# Editing a nanobody against a bacterial LprI-domain protein

The target is a bacterial lysozyme inhibitor LprI N-terminal domain-containing protein.

Target sequence: MFTPKRFALLALLGLPLATLQAAEPSFSCTKVEAGSIEALICQAPALAELDQKMSDIYQQASAKAANQHPPVLKAEQRGWIKGRNDCWKAADREQCVAESYRLRIAELQARYALLKGTGSVHFQCDGLPAKEVIVTYYPTEPGTLLAELADSVSLMYQQPAASGSKYQGRNESFWEHQGEATVVWGYGSPEMKCQAK

Starting nanobody, numbered sequentially along the chain: EVQLVESGGGLVQTGDSLRLSCAASGSTFKFYMMAWFRQAPGKQRELVARVYDNGLISYADFAKVRFTISRDTAKQTVYLQMSSLRPEDTAVYYCAVRQGIFLYWGQGTQVTVSS

This is the structural model for those sequences.
Amino acid sequence: MFTPKRFALLALLGLPLATLQAAEPSFSCTKVEAGSIEALICQAPALAELDQKMSDIYQQASAKAANQHPPVLKAEQRGWIKGRNDCWKAADREQCVAESYRLRIAELQARYALLKGTGSVHFQCDGLPAKEVIVTYYPTEPGTLLAELADSVSLMYQQPAASGSKYQGRNESFWEHQGEATVVWGYGSPEMKCQAK
Amino acid sequence: EVQLVESGGGLVQTGDSLRLSCAASGSTFKFYMMAWFRQAPGKQRELVARVYDNGLISYADFAKVRFTISRDTAKQTVYLQMSSLRPEDTAVYYCAVRQGIFLYWGQGTQVTVSS
């Protein structure tokens, strides 16, 4: 005479498959060429997150650029994408792509003032009242500043320095320590010695 | 988008005063620089005055004595008080603001000073 014992069904509390939204880039990954930089971005979550941030930052810059003349943002972004894709030549492709994103994001944030900058700091150079460099710092990553001298403006990126704060632009440099700055403005130009006003 | 609306221009006589006004919009952050430029017929556009977000002001030499720039940062509005106007001050006056690397321009307001 058999007595049926109840089988205790062990309920596996299956966590719902949380759709952990893996970071997806702003472009479709279904048609990317194998071995391409786009394929690398699709395969690396950290790069896909940077691409999403770039898309957001580009949209913010686009909103500010709507009445800009000439309209340069779209063409510059296409040129930047081509430059990013040259990372296939790099020894560490993932690092090259990540750095390309970080620098461009910082560039757009400073150029279009998408972050709150510091107030303007005025530097008088070489003891001449008319020789003035005006600087606004942005809390970008890497740090940036915009420097103005006469009718020219330079975007500069923070560099490693043993002391003070050093920034480098295309042909300009700014090295500040305790309210004093050494400024080079243009390729091969002599140093200017500047004091914060 | 960044937009600038100038007002306060008009026809006046030598010795009169005018106050120009420019309201700027299209940024969640305060503009780092606001300025007035002018362009007389057949001449290049020239700076009249500018004011920075830290309150520092610079004037063109011709403007130092007779013109005063000011800003209302809360309203994002810049003013140019012009006194003792002369026929040589006849020009289109343009408002400008700097945000990031870009300089944004208004459409201009005409000031005409008759003798």

All structures and effects on binding here are computer predictions, not measurements.

## 1. Position 98

The starting nanobody is our first working design. What verdict would you give R to A at position 98, in CDR3?

Very unfavourable: predicted binding drops sharply. R98 forms a salt bridge with the target's E148, which alanine cannot make, and the mutant has no reliable modelled pose. That charge pair probably anchors the interface.

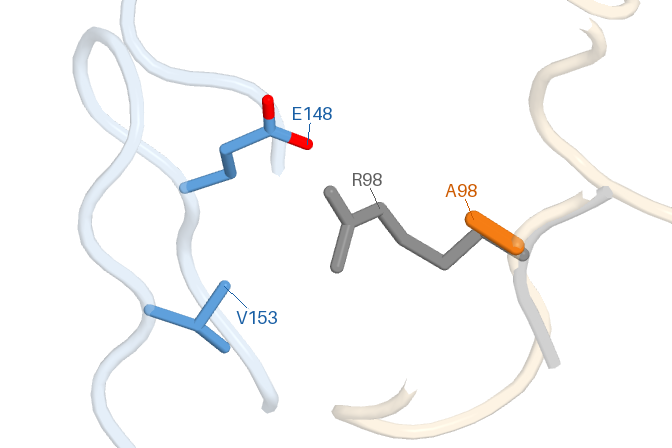
R to A at position 98 near E148 and V153, with the old side chain gray, the new one orange and target residues blue. Here and below, any dashes link polar atoms that lie close in one sampled model; the text counts only contacts that most of the models share.

## 2. Positions 29, 32 and 100

Should a mutant with F to L at position 29, Y to P at position 32 and G to E at position 100 bind worse than the working design?

Yes, it is predicted to bind far worse and finds no convincing pose. In CDR1, F29 lies against the target's L115 and K116, and Y32 against T136. In CDR3, G100 grazes the target's A110, R111, A113, Y138 and L146. Lost packing, a proline-stiffened loop or crowding could each be responsible.

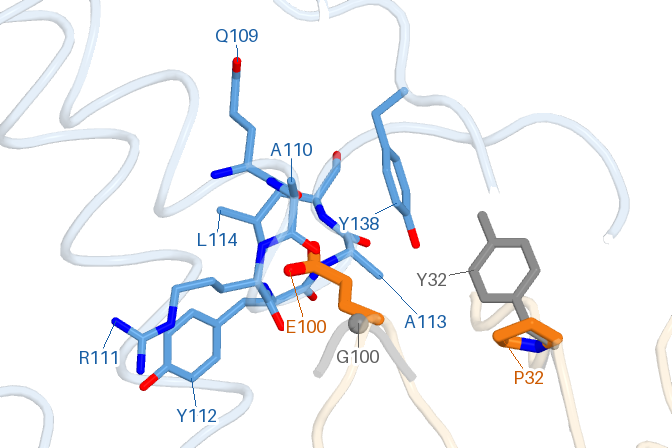
Y to P at position 32 and G to E at position 100, laid onto the earlier pose near target residues Q109 to L114 and Y138.

## 3. Position 29

Claim: F to N at position 29 makes a better binder. Do you agree?

Disagree; predicted binding is far weaker, with no dependable pose. Small, polar asparagine is probably a poor substitute for a ring resting on the target's L115 and the hydrocarbon stem of K116.

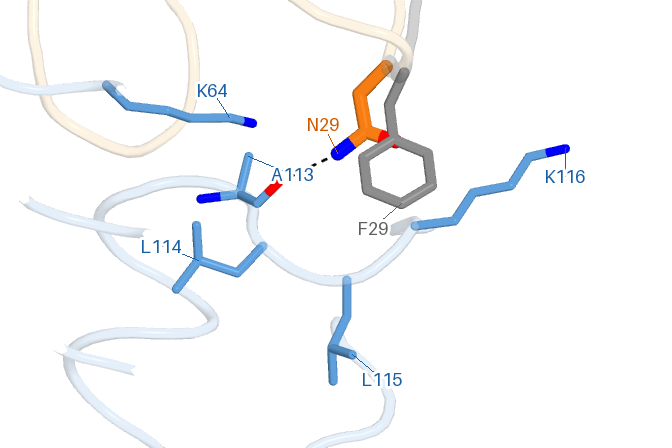
F to N at position 29, with the target's K64 and A113 to K116.

## 4. Position 102

How would you judge F to Y at position 102, in CDR3?

Neutral; predicted binding is about level. Both rings pack against the target's Q68, R111 and Y112, so the added hydroxyl seems to contribute little. The working design keeps F102.

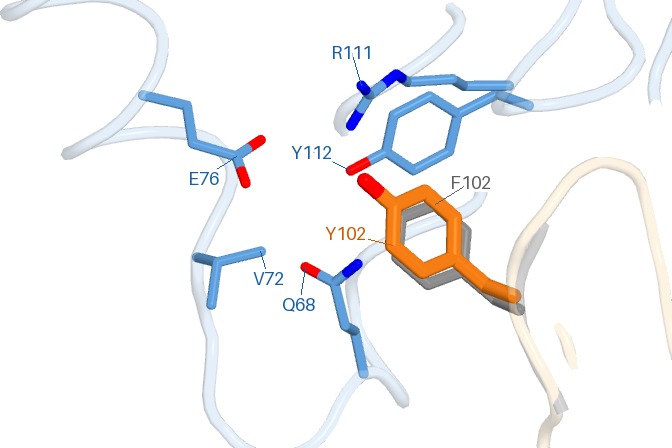
F to Y at position 102, with the target's Q68, V72, E76, R111 and Y112.

## 5. Position 100

Would you expect G to N at position 100 to weaken binding?

Yes, greatly, according to the prediction, and no trustworthy pose emerges. Glycine sits close to several target residues, including A110, R111 and L146. There may be no room for a side chain, or the loop may need glycine's flexibility.

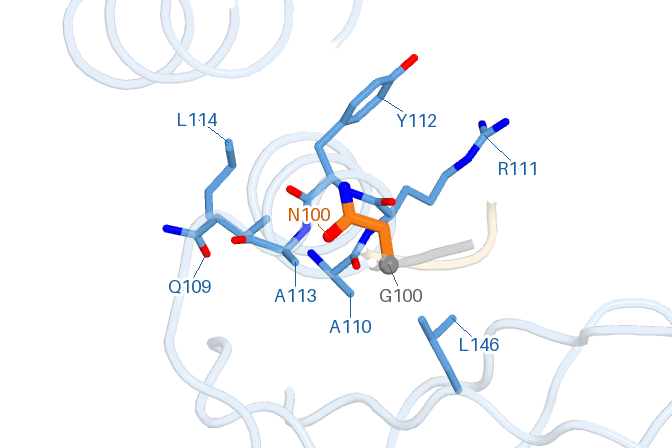
G to N at position 100, laid onto the earlier pose near target residues Q109 to L114 and L146.

## 6. Position 101

Claim: I to A at position 101, in CDR3, improves binding. Agree or disagree?

Agree; predicted binding is far better. Alanine keeps the backbone-to-backbone hydrogen bond with the target's R111 and the packing against R111 and L146, losing only V153. The contacts alone do not explain the gain, though a smaller side chain may let the loop settle more comfortably. A101 joins the working design.

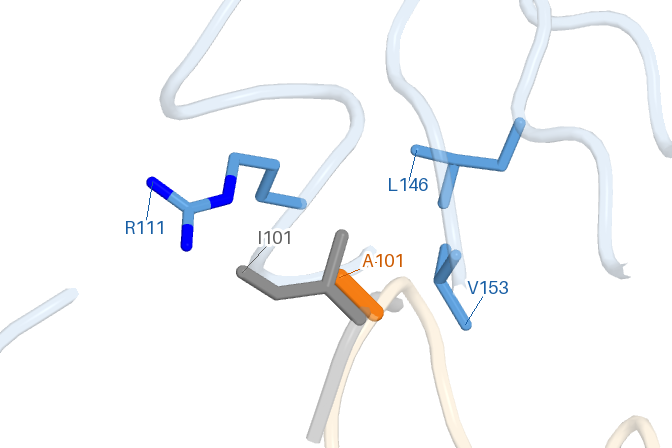
I to A at position 101, with the target's R111, L146 and V153.

## 7. Positions 54, 102 and 103

What is your verdict on combining N to H at position 54, F to Y at position 102 and L to E at position 103?

Strongly unfavourable; predicted binding falls a long way. In CDR2, N54 hydrogen-bonds to the target's S120 backbone and H122, whereas H54 only packs on H122. Y102 trades the target's Q68 for V72 and a hydrogen bond to E76. E103 gains a backbone hydrogen bond with the target's H69. These new bonds may reflect a displaced CDR3, but no single edit can be blamed.

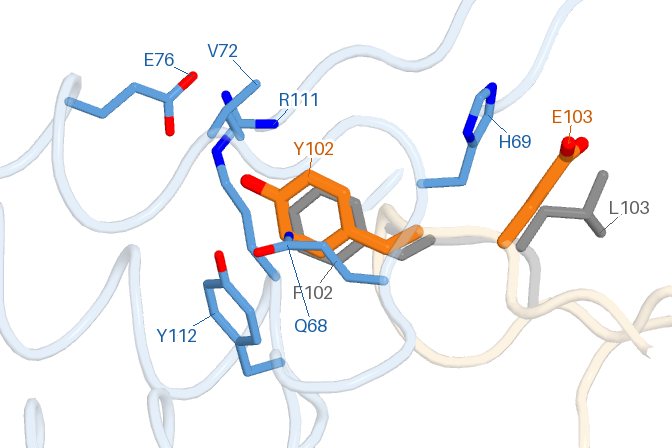
F to Y at position 102 and L to E at position 103, near the target's Q68, H69, V72, E76, R111 and Y112.

## 8. Position 103

Should L to P at position 103, in CDR3, bind worse than the working design?

No, it is predicted to bind about as well. L103 only brushes the target's Q68, and proline makes no lasting contact. The binder's Y104 also loses Q68, suggesting that these contacts matter little. L103 stays.

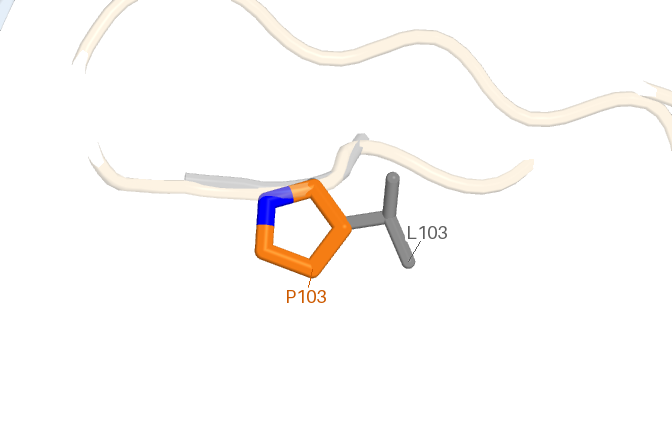
L to P at position 103, with no target residue close enough to be drawn.

## 9. Position 100

Claim: G to Q at position 100 gives a better binder. Do you agree?

Disagree; predicted binding is far worse, again without a credible pose. Glutamine is longer and more flexible than asparagine but fares similarly, which supports the idea that this close approach to the target needs glycine.

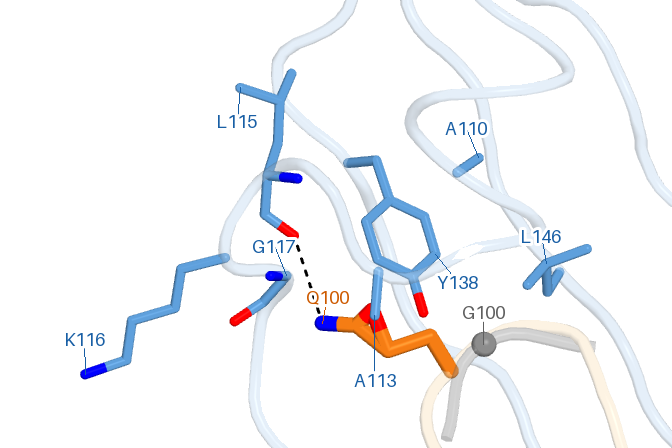
G to Q at position 100, near the target's A110, A113, L115 to G117, Y138 and L146.

## 10. Positions 54, 56 and 58

How would you rate three CDR2 edits together: N to S at position 54, L to Y at position 56 and S to Y at position 58?

Favourable; predicted binding rises. S54 keeps the hydrogen bond to the target's H122 but loses the one to S120. The larger Y56 retains H122 and reaches the target's K197, while position 58 has no stable contact before or after. The binder's Y52 also gains a hydrogen bond to the target's E148. Broader CDR2 contact may help, but the credit is shared, and all three edits enter the working design.

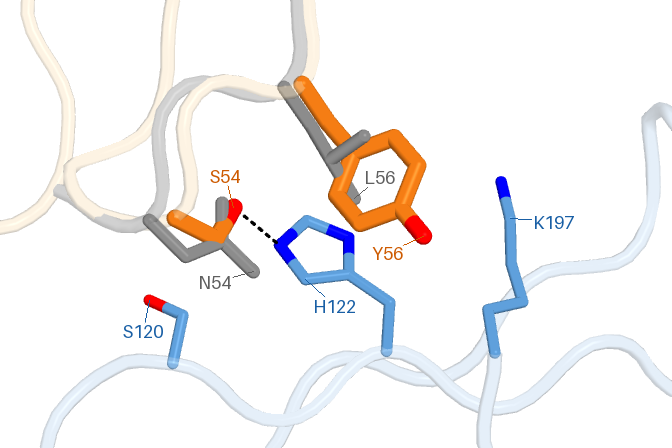
N to S at position 54 and L to Y at position 56, with the target's S120, H122 and K197.

## 11. Positions 56, 102 and 104

Would Y to R at position 56, F to S at position 102 and Y to R at position 104 together weaken binding?

Yes, predicted binding is far weaker. R56 keeps the target's H122 and exchanges K197 for a salt bridge with E132. S102 merely skims the target's Q68, giving up the ring's packing on R111 and Y112. In CDR3, R104 replaces packing on the target's N67 with a hydrogen bond to the K64 backbone. Lost aromatic packing plausibly outweighs the new polar contacts.

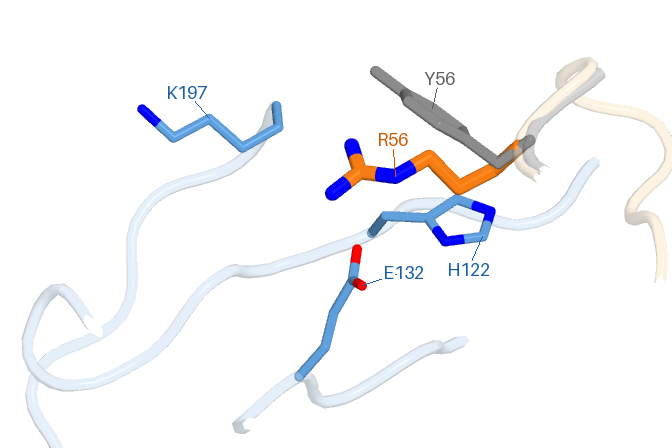
Y to R at position 56, with the target's H122, E132 and K197.

## 12. Positions 56, 101 and 104

Claim: combining Y to K at position 56, A to G at position 101 and Y to R at position 104 improves binding. Agree or disagree?

Disagree; it is predicted to be far worse. K56 also swaps the target's K197 for a salt bridge with E132. G101 keeps its backbone bond to the target's R111 but no longer packs on R111 or L146. R104 leaves N67 and only grazes the target's K64, and the binder's Y32 loses a hydrogen bond to E148. This mutant and the previous one share R104, making it a suspect, though it is never tested alone.

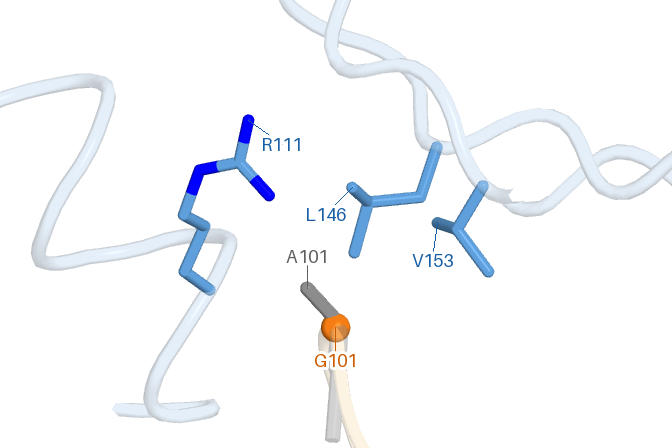
A to G at position 101, with the target's R111, L146 and V153.

## 13. Position 32

What verdict would you give Y to E at position 32?

Neutral; predicted binding hardly moves. Y32 hydrogen-bonds to the target's E148, while E32 bonds to Y138 instead, and the binder's Q99 gains a bond to the target's K64. One polar contact may simply offset another. Y32 stays for this step.

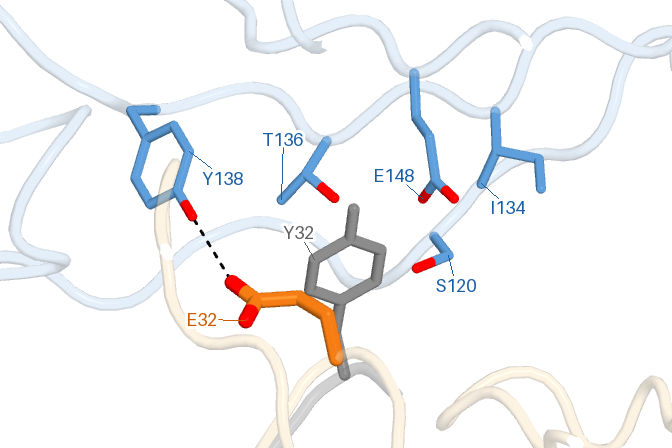
Y to E at position 32, with the target's S120, I134, T136, Y138 and E148.

## 14. Position 32

Should Y to I at position 32 bind worse than the working design?

No, it is predicted to bind better. Isoleucine gives up the hydrogen bond to the target's E148 and only lightly touches T118, S120 and T136. These contacts do not account for the gain, although a compact nonpolar side chain may fit more easily against these strand and loop residues. I32 is carried forward.

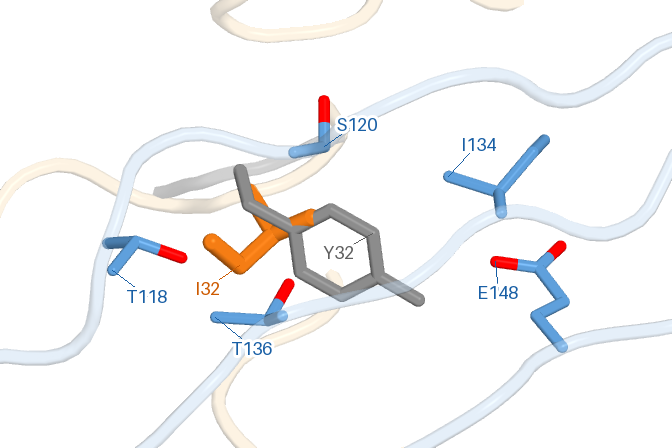
Y to I at position 32, with the target's T118, S120, I134, T136 and E148.

## 15. Position 56

Claim: Y to I at position 56 makes a better binder. Do you agree?

Disagree; predicted binding is about equal. Isoleucine still packs on the target's H122 but misses K197, and the binder's E1 loses the target's A66. Neither lost contact appears essential. Y56 remains.

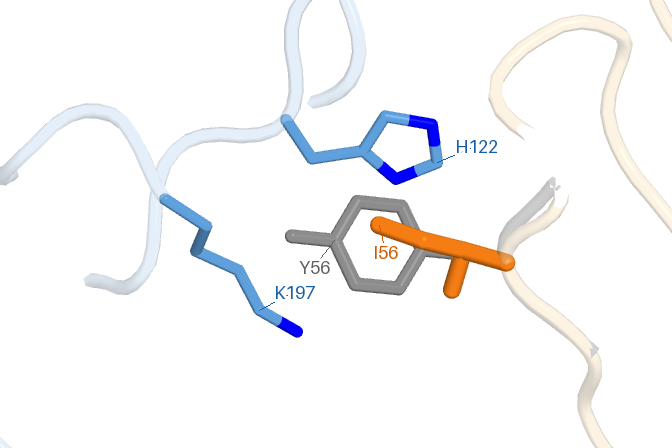
Y to I at position 56, with the target's H122 and K197.

## 16. Position 102

How would you judge F to Y at position 102 in the current working design?

Neutral again; predicted binding is essentially flat. Tyrosine loses the target's Q68 but keeps R111 and Y112, probably the ring's more important partners. F102 is retained.

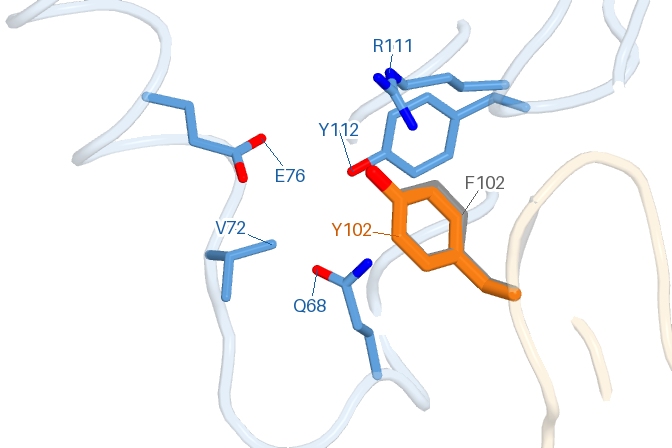
F to Y at position 102, near the target's Q68, V72, E76, R111 and Y112.

## What this target wants

The best design is mutant 14, carrying I32, S54, Y56, Y58 and A101. It has a confidently modelled interface and is predicted to bind far better than the start.

Final sequence: EVQLVESGGGLVQTGDSLRLSCAASGSTFKFIMMAWFRQAPGKQRELVARVYDSGYIYYADFAKVRFTISRDTAKQTVYLQMSSLRPEDTAVYYCAVRQGAFLYWGQGTQVTVSS

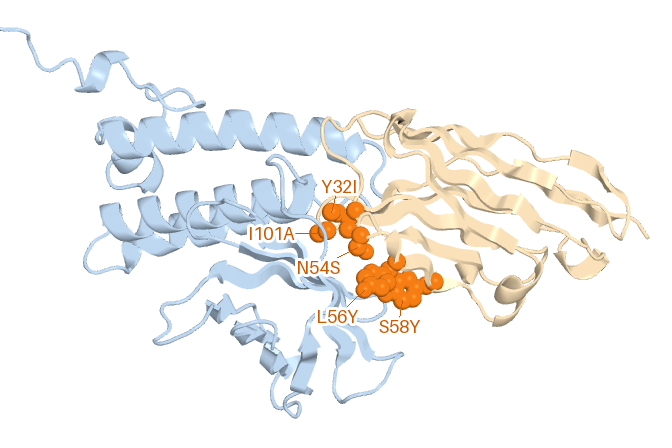
The final complex, with the target pale blue, the binder pale orange and side chains that differ from the start as orange spheres.

In CDR3, the predictions favour R98 paired with the target's E148, glycine at 100, and a small alanine at 101 against the target's R111 and L146. Either F or Y suits position 102, beside the target's R111 and Y112. In CDR1, they favour F29 on the target's L115 and K116, and isoleucine over tyrosine at 32.

In CDR2, they favour S54, Y56 and Y58 as a set around the target's H122, with isoleucine also tolerated at 56. In the final model, Y58 hydrogen-bonds to the target's H122 and E132, Y52 to E148, and D53 to S120, though positions 52 and 53 are never edited.

The predictions argue against removing R98, adding a side chain at 100 or putting asparagine at 29. They also discourage combinations that trade aromatic or small nonpolar packing for charged and polar contacts, even when a new salt bridge forms.